# Designing an antibody Fv against a 3-hydroxyacyl-CoA dehydrogenase domain

The target, from an Actinomycetes 3-hydroxyacyl-CoA dehydrogenase NAD-binding domain-containing protein: MKVSVIGCGYLGAVHAAAMASLGHEVVGVDVDEAKISALREGRPPFFEPGLADLLLEAQDKGSLDFTTDIADAADARVHFVCVG

The starting Fv: VH: EVQLQQSGPVLVKPGASVKISCKASGYNFTTFAIHWVRQSNGKSLEWIGRIETDSDKTSYKHNFKDKASLTVDKSSSTAYMELHSLTSEDSAVYYCARQGLLYWGQGTTLTVSS VL: QAVVTQESALTTSPGETVTLTCRSSTGALTNGHIINWVQEKPDHLFTGLIAGTSYRKPGVPARFSGSLIGDKAALTITGAQTEDEAIYFCALTTEEQTVFGGGTKLTVL

Backbone model:
Amino acid sequence: MKVSVIGCGYLGAVHAAAMASLGHEVVGVDVDEAKISALREGRPPFFEPGLADLLLEAQDKGSLDFTTDIADAADARVHFVCVG
Amino acid sequence: EVQLQQSGPVLVKPGASVKISCKASGYNFTTFAIHWVRQSNGKSLEWIGRIETDSDKTSYKHNFKDKASLTVDKSSSTAYMELHSLTSEDSAVYYCARQGLLYWGQGTTLTVSS
Amino acid sequence: QAVVTQESALTTSPGETVTLTCRSSTGALTNGHIINWVQEKPDHLFTGLIAGTSYRKPGVPARFSGSLIGDKAALTITGAQTEDEAIYFCALTTEEQTVFGGGTKLTVL
Repeated sequence: MKVSVIGCGYLGAVHAAAMASLGHEVVGVDVDEAKISALREGRPPFFEPGLADLLLEAQDKGSLDFTTDIADAADARVHFVCVG
Repeated sequence: EVQLQQSGPVLVKPGASVKISCKASGYNFTTFAIHWVRQSNGKSLEWIGRIETDSDKTSYKHNFKDKASLTVDKSSSTAYMELHSLTSEDSAVYYCARQGLLYWGQGTTLTVSS
Repeated sequence: QAVVTQESALTTSPGETVTLTCRSSTGALTNGHIINWVQEKPDHLFTGLIAGTSYRKPGVPARFSGSLIGDKAALTITGAQTEDEAIYFCALTTEEQTVFGGGTKLTVL
């Protein structure tokens, strides 16, 4: 199932990685370009053991994409809001 | 299958500029940055810079900031590196690589000779 | 600016386990760092092997594994084969740049 995660801070990034590991197609969205660039390289906002490898695997397999463009999440069936 | 196909070898005179292409296929081009790297004969790898393929944001190693210009064409899934004011010290094999460095182009040999 | 250091050369034999290391001048490498391992074979053939600490690219043989050992990143080849004779680079990626090590020439005799 395609899902989106809106807001890719610590909670959002962990949630996106977890949903991708469960077999969902995930799009993570954040307006912060520097944060999205870091996540694409597997650098999460905070240290979490194994998170970097999980982010890299999910993106390499195509089950997780990070973007600054909310339009890329338009076709997701479920939206998780992780801002605030 | 992820592939990065680079343009062919180039022979130019000192002072020239060249543009090397890197065409990506097998994945969503705008979801990964493209890195550019060179290897001079018998030397280690030098990172030149990277370009975010969705935003066109670039980062360069300091000594390449005036040497290289990175661009992308999203419609053709192609990254480009233009090299300026070439000298013989720029003779090398130049590579594009996808973010994460798992997938590399085949290399483009640049020879600068008088 | 960071300097990434690797063994210049290592020799092993078919069937042996060999470990290549990668260290940074700026301090210990941890799970918070982005470490990549890349193989160069003859005629400038570059292939990525490992991204992050231990993520192995699909299609790379399972005998290649990435890890952290002490302060260093490590690439271990369990049961080396003659086709593993190559130059192996590690790379450290930060927010501003990527820094390559000098490469390790692995000879399999």

The site comprised helical residues of the target from E33 to E41 and from D53 to K61, the G42 to F47 loop between them, and a strand around D65. Many of its side chains were acidic, with R40, R43 and K61 supplying positive charge.

All structures and binding effects here were computed by a prediction model, not measured. Binder residues carry VH or VL and are numbered sequentially along each chain; residues without a prefix are the target's. Each round was built on, and compared with, the best design so far.

## CDR-H2 and the light-chain loops

Round 1 combined VH S55R in CDR-H2 with VL I34V in CDR-L1. The serine had grazed E33, and the isoleucine had rested on G42 and R43. Predicted affinity improved greatly over the starting design, and both mutations were carried forward. The arginine lay against E33 and hydrogen-bonded to S37, despite the like charge of nearby R40, while the valine kept the R43 contact. The arginine's reach toward an acidic helix was a plausible cause, though neither mutation was tested alone.

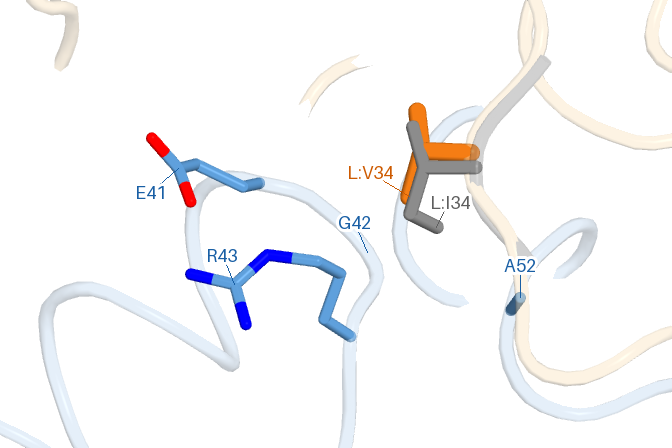
VL I34V beside target E41, G42 and R43, with the old side chain gray, the new one orange and the target's residues blue. Here and below, any dashes link polar atoms that lie close in one sampled model; the text goes by what most predictions agree on, which may be fewer bonds.

Round 2 paired VH R55I with VL Y55F in CDR-L2. Besides its E33 and S37 contacts on the VH side, the Fv had held L56, E57 and D60 through this tyrosine, which hydrogen-bonded to D60. Swapping in the pair left a weaker predicted binder. Both replacements still packed against the target, but neither could make the old side-chain hydrogen bond, and the salt bridge from VH R50 to E41 broke. New bonds elsewhere apparently did not compensate.

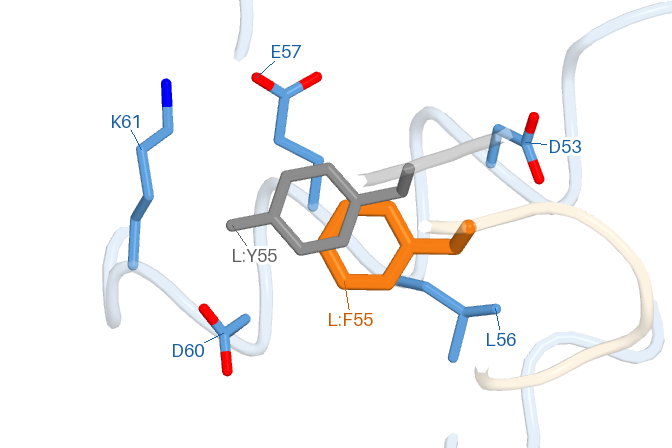
VL Y55F with target D53, L56, E57, D60 and K61.

Round 3 introduced VH Y103F in CDR-H3 and VL S54E in CDR-L2. The tyrosine had hydrogen-bonded to D60, and the serine to D53. The pair seemed to strongly disfavor complex formation in the model, which found no reliable placement for the Fv. Losing a hydroxyl at one aspartate and bringing negative charge to another could each have been responsible.

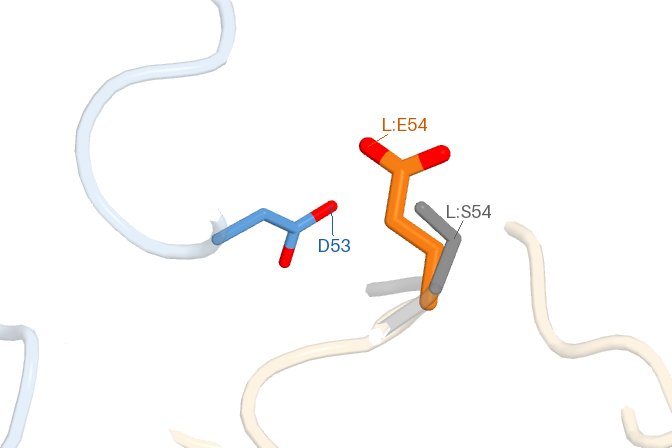
VL S54E near target D53, laid onto the earlier design's pose.

Round 4 tried VH F32L in CDR-H1, where the ring had touched Q59, with VL Y55N, replacing the tyrosine on L56, E57 and D60. This variant's interface was predicted to bind worse. Leucine preserved the Q59 contact, but asparagine reached only D53 and E57, and VH Y103 let go of D60. The weakened hold on D60 was the likelier cause.

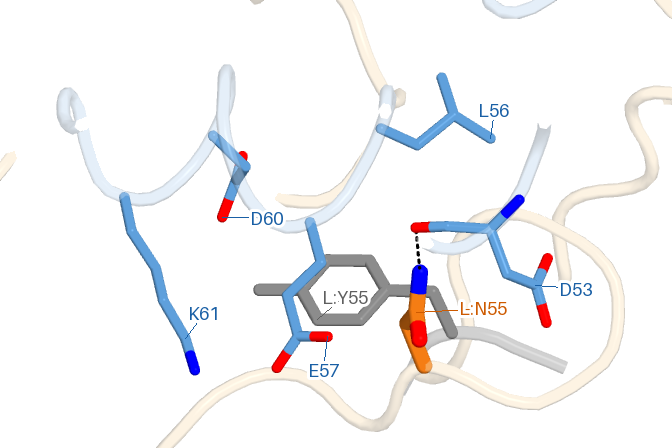
VL Y55N with target D53, L56, E57, D60 and K61.

Round 5 combined VH R55K, at the E33 and S37 contact, with VL G52T, at a CDR-L2 glycine that had just brushed D53 and L56. The modelled grip on the target loosened sharply. Lysine bonded to T68 instead, threonine bonded to the E41 backbone, and the links from VH R50 to E41 and VH E52 to S37 disappeared. These new partners suggested a differently seated Fv, perhaps because the glycine position had no room for a branched side chain.

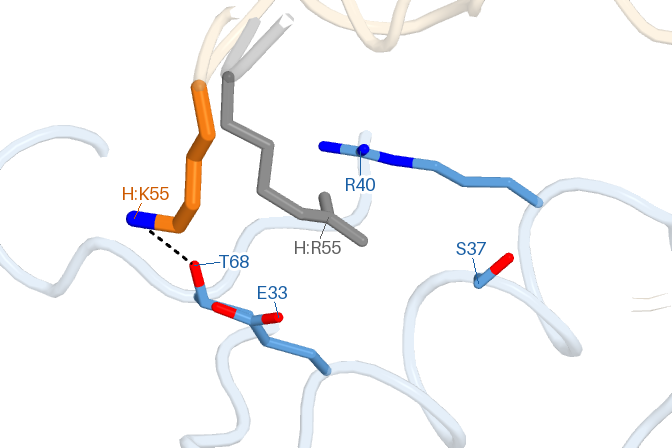
VH R55K with target E33, S37, R40 and T68.

## The D53 to K61 helix

Round 6 made VL Y55V alone, changing the tyrosine that spanned L56, E57 and D60. Computed affinity diminished. Valine touched only D53 and E57, and VH Y103 no longer packed against D60. This single mutation suggested that the tyrosine both reached D60 itself and helped seat the heavy chain there.

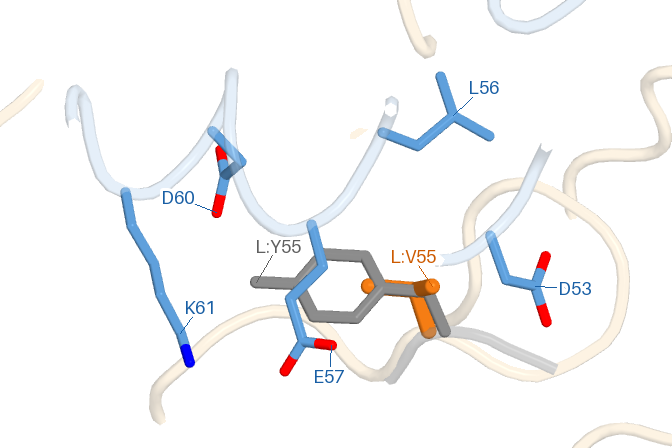
VL Y55V with target D53, L56, E57, D60 and K61.

Round 7 changed the same tyrosine with VL Y55W and added VL P58L, at a proline in glancing contact with D60. The substitutions gave a much weaker predicted binder. Tryptophan covered the helix and leucine met K61, but there was no hydrogen bond from the new ring to D60. The pose shifted, costing CDR-H2 its bonds to S37 and E41. Extra bulk on one side may have pried the other side away.

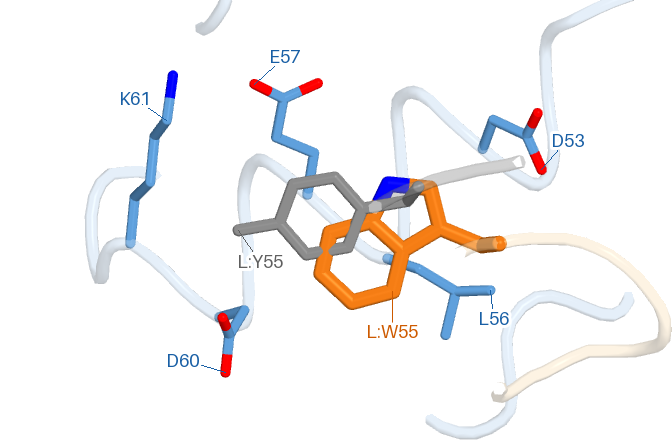
VL Y55W with target D53, L56, E57, D60 and K61.

## The target's central loop and flanking helices

Round 8 tested VL H33Q, at a CDR-L1 histidine with no persistent target contact. Relative to the best design so far, it seemed to favor the modelled complex, and it was kept. Glutamine itself only grazed R43, but VL N31 gained packing on P45 and F46, and the VL G32 backbone bonded to R43. The benefit was probably indirect, through how CDR-L1 settled.

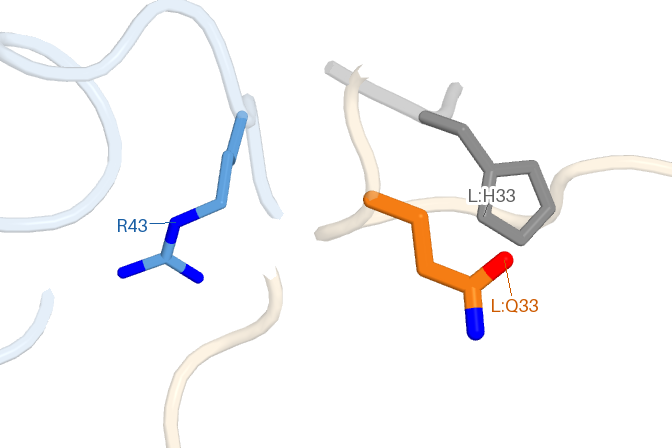
VL H33Q beside target R43.

Round 9 paired VH D54E, at a CDR-H2 salt bridge to R40, with VL Y55T, at the tyrosine bonded to D60. The interface was predicted to bind far worse, and no dependable pose emerged. Threonine probably fell short of D60, as valine had, and the longer acid may have fitted R40 poorly despite keeping its charge.

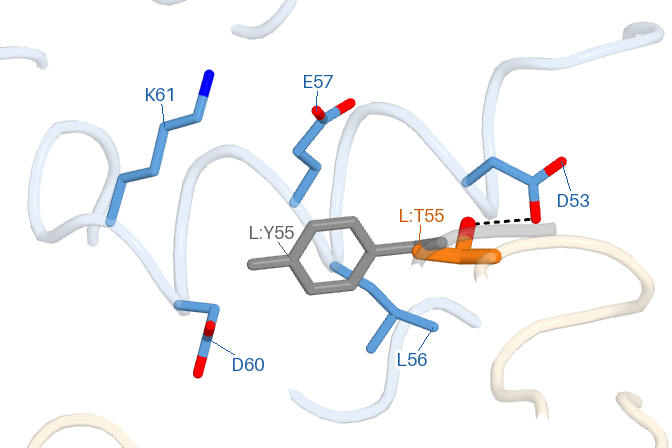
VL Y55T with target D53, L56, E57, D60 and K61.

Round 10 made VH Q99H in CDR-H3. The glutamine had lain against R40 and E41 and hydrogen-bonded to the R40 backbone. The predicted grip loosened greatly. Histidine left R40 and bonded to the E41 backbone, VH E52 came close to the like-charged E41, and contacts with P44, P45 and D60 were lost. The rigid ring apparently could not reproduce the flexible amide's geometry.

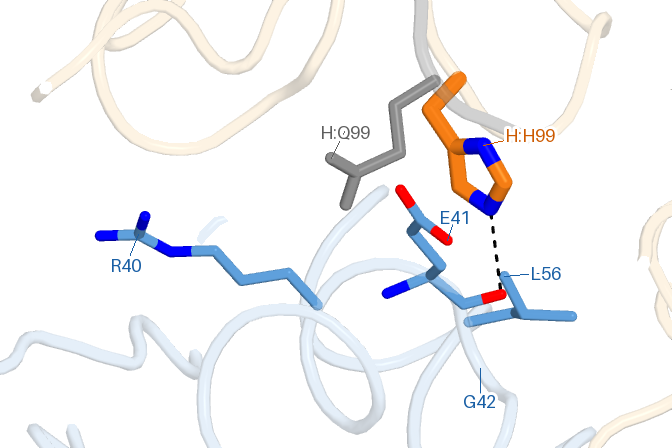
VH Q99H with target R40, E41, G42 and L56.

Round 11 combined VH R50E with VL T53N. The CDR-H2 arginine had formed a salt bridge with E41 while sitting near R43, and the CDR-L2 threonine had bonded to D53 through its backbone. Predicted affinity fell steeply. The new glutamate faced the negative E41, the asparagine made no lasting contact, and VH Q99 lost its bond to R40. Turning attraction into repulsion was the most obvious explanation, though it was not isolated.

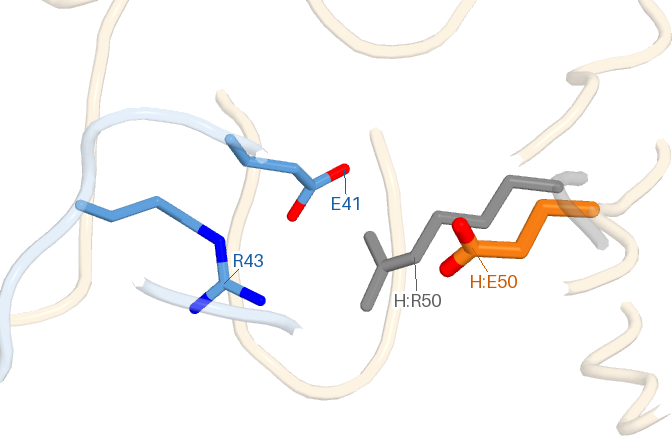
VH R50E with target E41 and R43.

Round 12 introduced VH F32Y, at the Q59 contact, and VH R98S, at a CDR-H3 salt bridge to D60. Together they left a far weaker binder in the prediction, with no trustworthy pose. Serine lacked both the charge and the length to pair with D60, which probably mattered more than the added hydroxyl on the ring.

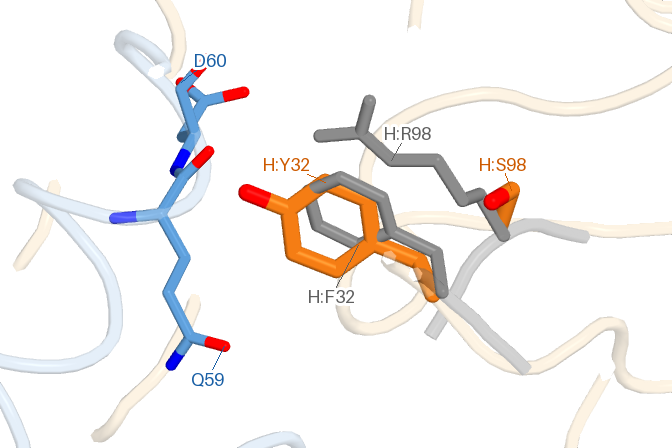
VH F32Y and VH R98S near target Q59 and D60, laid onto the earlier design's pose.

Round 13 tried VL Y55K and VL P58K, replacing the tyrosine on L56, E57 and D60 and the proline at the edge of D60. The lysines were predicted to strongly disfavor complex formation, and the model could not place the Fv with confidence. Positive charge near an acidic helix was seemingly no substitute for the ring or the proline's rigidity, and K61 may have repelled it.

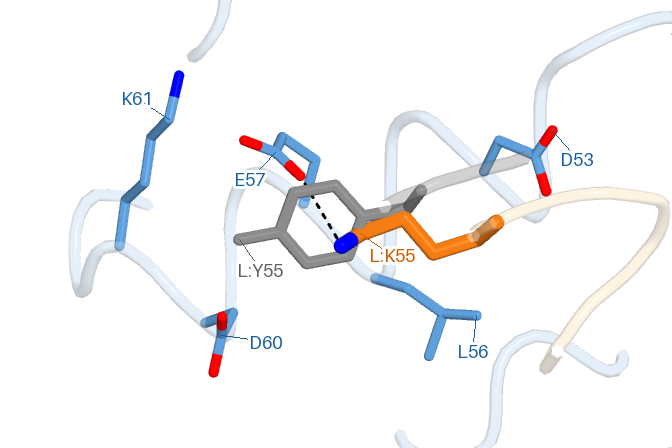
VL Y55K with target D53, L56, E57, D60 and K61.

## The rim of the interface

Round 14 tested VL Q33Y, at the glutamine that grazed R43. The interface was expected to bind about as well as before, and glutamine stayed. Tyrosine made no stable contact, and VL N31 lost its packing on P45, F46 and F47. That packing therefore seemed dispensable, and was unlikely to explain round 8 by itself.

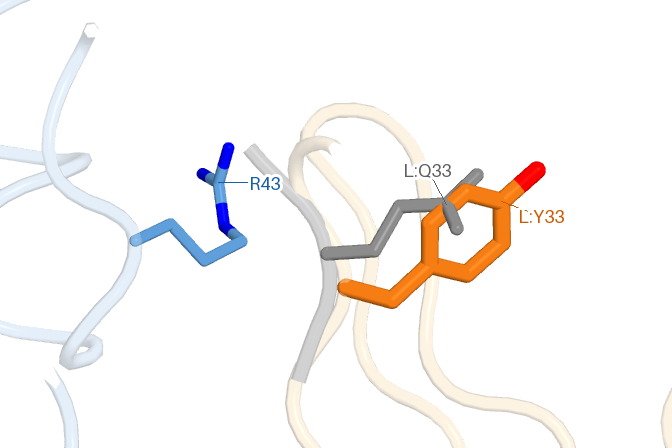
VL Q33Y beside target R43.

Round 15 made VL A51S, at a framework alanine packed against L56. The computed grip loosened. Serine kept only faint contact with D53 and L56, suggesting that a hydroxyl was a poor trade for a small nonpolar surface facing leucine.

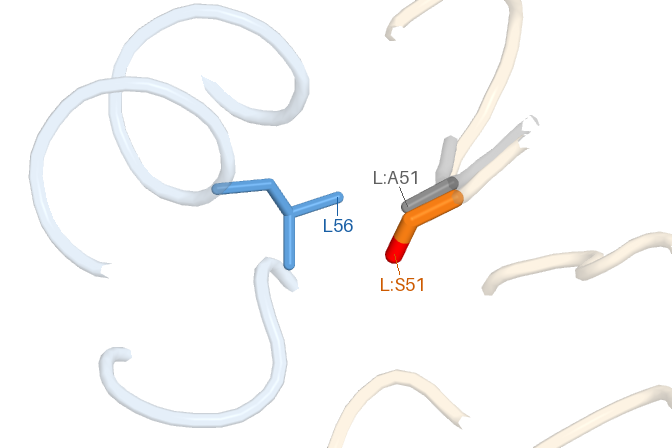
VL A51S beside target L56.

Round 16 paired VH F32N, replacing the ring on Q59, with VL L29E, at a CDR-L1 leucine that had no regular target contact. Predicted affinity improved, and both were kept. Asparagine only skimmed D65 and glutamate stayed clear of the target. However, VH T31 gained hydrogen bonds to R40 and D65, and VH E52 gained a salt bridge to R40, while CDR-L1 gave up some contact with P45 and R43. The heavy chain may have settled closer, but the credit could not be divided between the mutations.

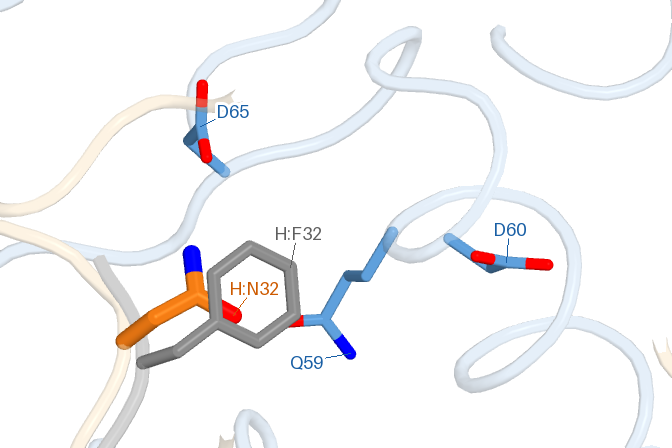
VH F32N with target Q59, D60 and D65.

## What the target wants from a binder

The round 16 design was the best overall. It carried VH F32N and S55R and VL L29E, H33Q and I34V, and was predicted to bind far better than the start, with a confidently modelled interface.

Its sequence: VH: EVQLQQSGPVLVKPGASVKISCKASGYNFTTNAIHWVRQSNGKSLEWIGRIETDRDKTSYKHNFKDKASLTVDKSSSTAYMELHSLTSEDSAVYYCARQGLLYWGQGTTLTVSS VL: QAVVTQESALTTSPGETVTLTCRSSTGAETNGQVINWVQEKPDHLFTGLIAGTSYRKPGVPARFSGSLIGDKAALTITGAQTEDEAIYFCALTTEEQTVFGGGTKLTVL

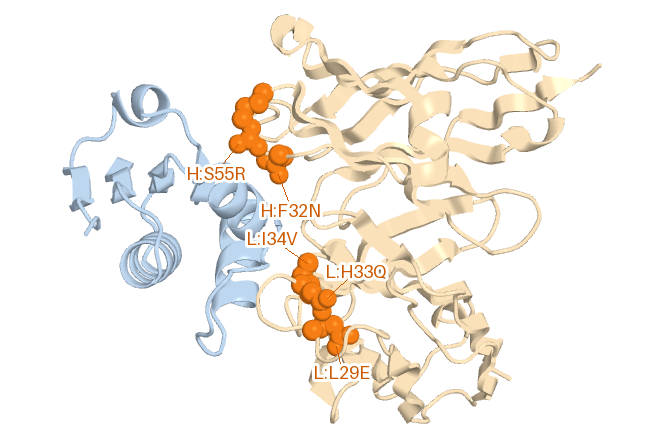
The final complex, with the target pale blue, the binder pale orange and side chains that differ from the start as orange spheres.

The predictions favored matched charges and hydrogen bonds on both target helices. On one, VH R50 paired with E41, VH E52 and VH D54 paired with R40, VH R55 reached E33 and S37, and the amide of VH Q99 held the R40 backbone. On the other, D60 took a salt bridge from VH R98 and hydrogen bonds from the tyrosines VH Y103 and VL Y55. D53 was held by VL S54 and the CDR-L2 backbone, and L56 suited the small nonpolar VL A51. Single mutations supported VH Q99, VL Y55 and VL A51 most directly; evidence for the others came from paired mutations or contacts alone.

The predictions disfavored acids facing E41 or D53, the removal of hydrogen-bond donors around D60, and every variant that replaced VL Y55, whether with an aromatic, small or charged residue. They left more freedom at the rim, where designs with polar side chains at VH 32, VL 29 and VL 33 fared well, apparently by letting neighboring residues engage the target.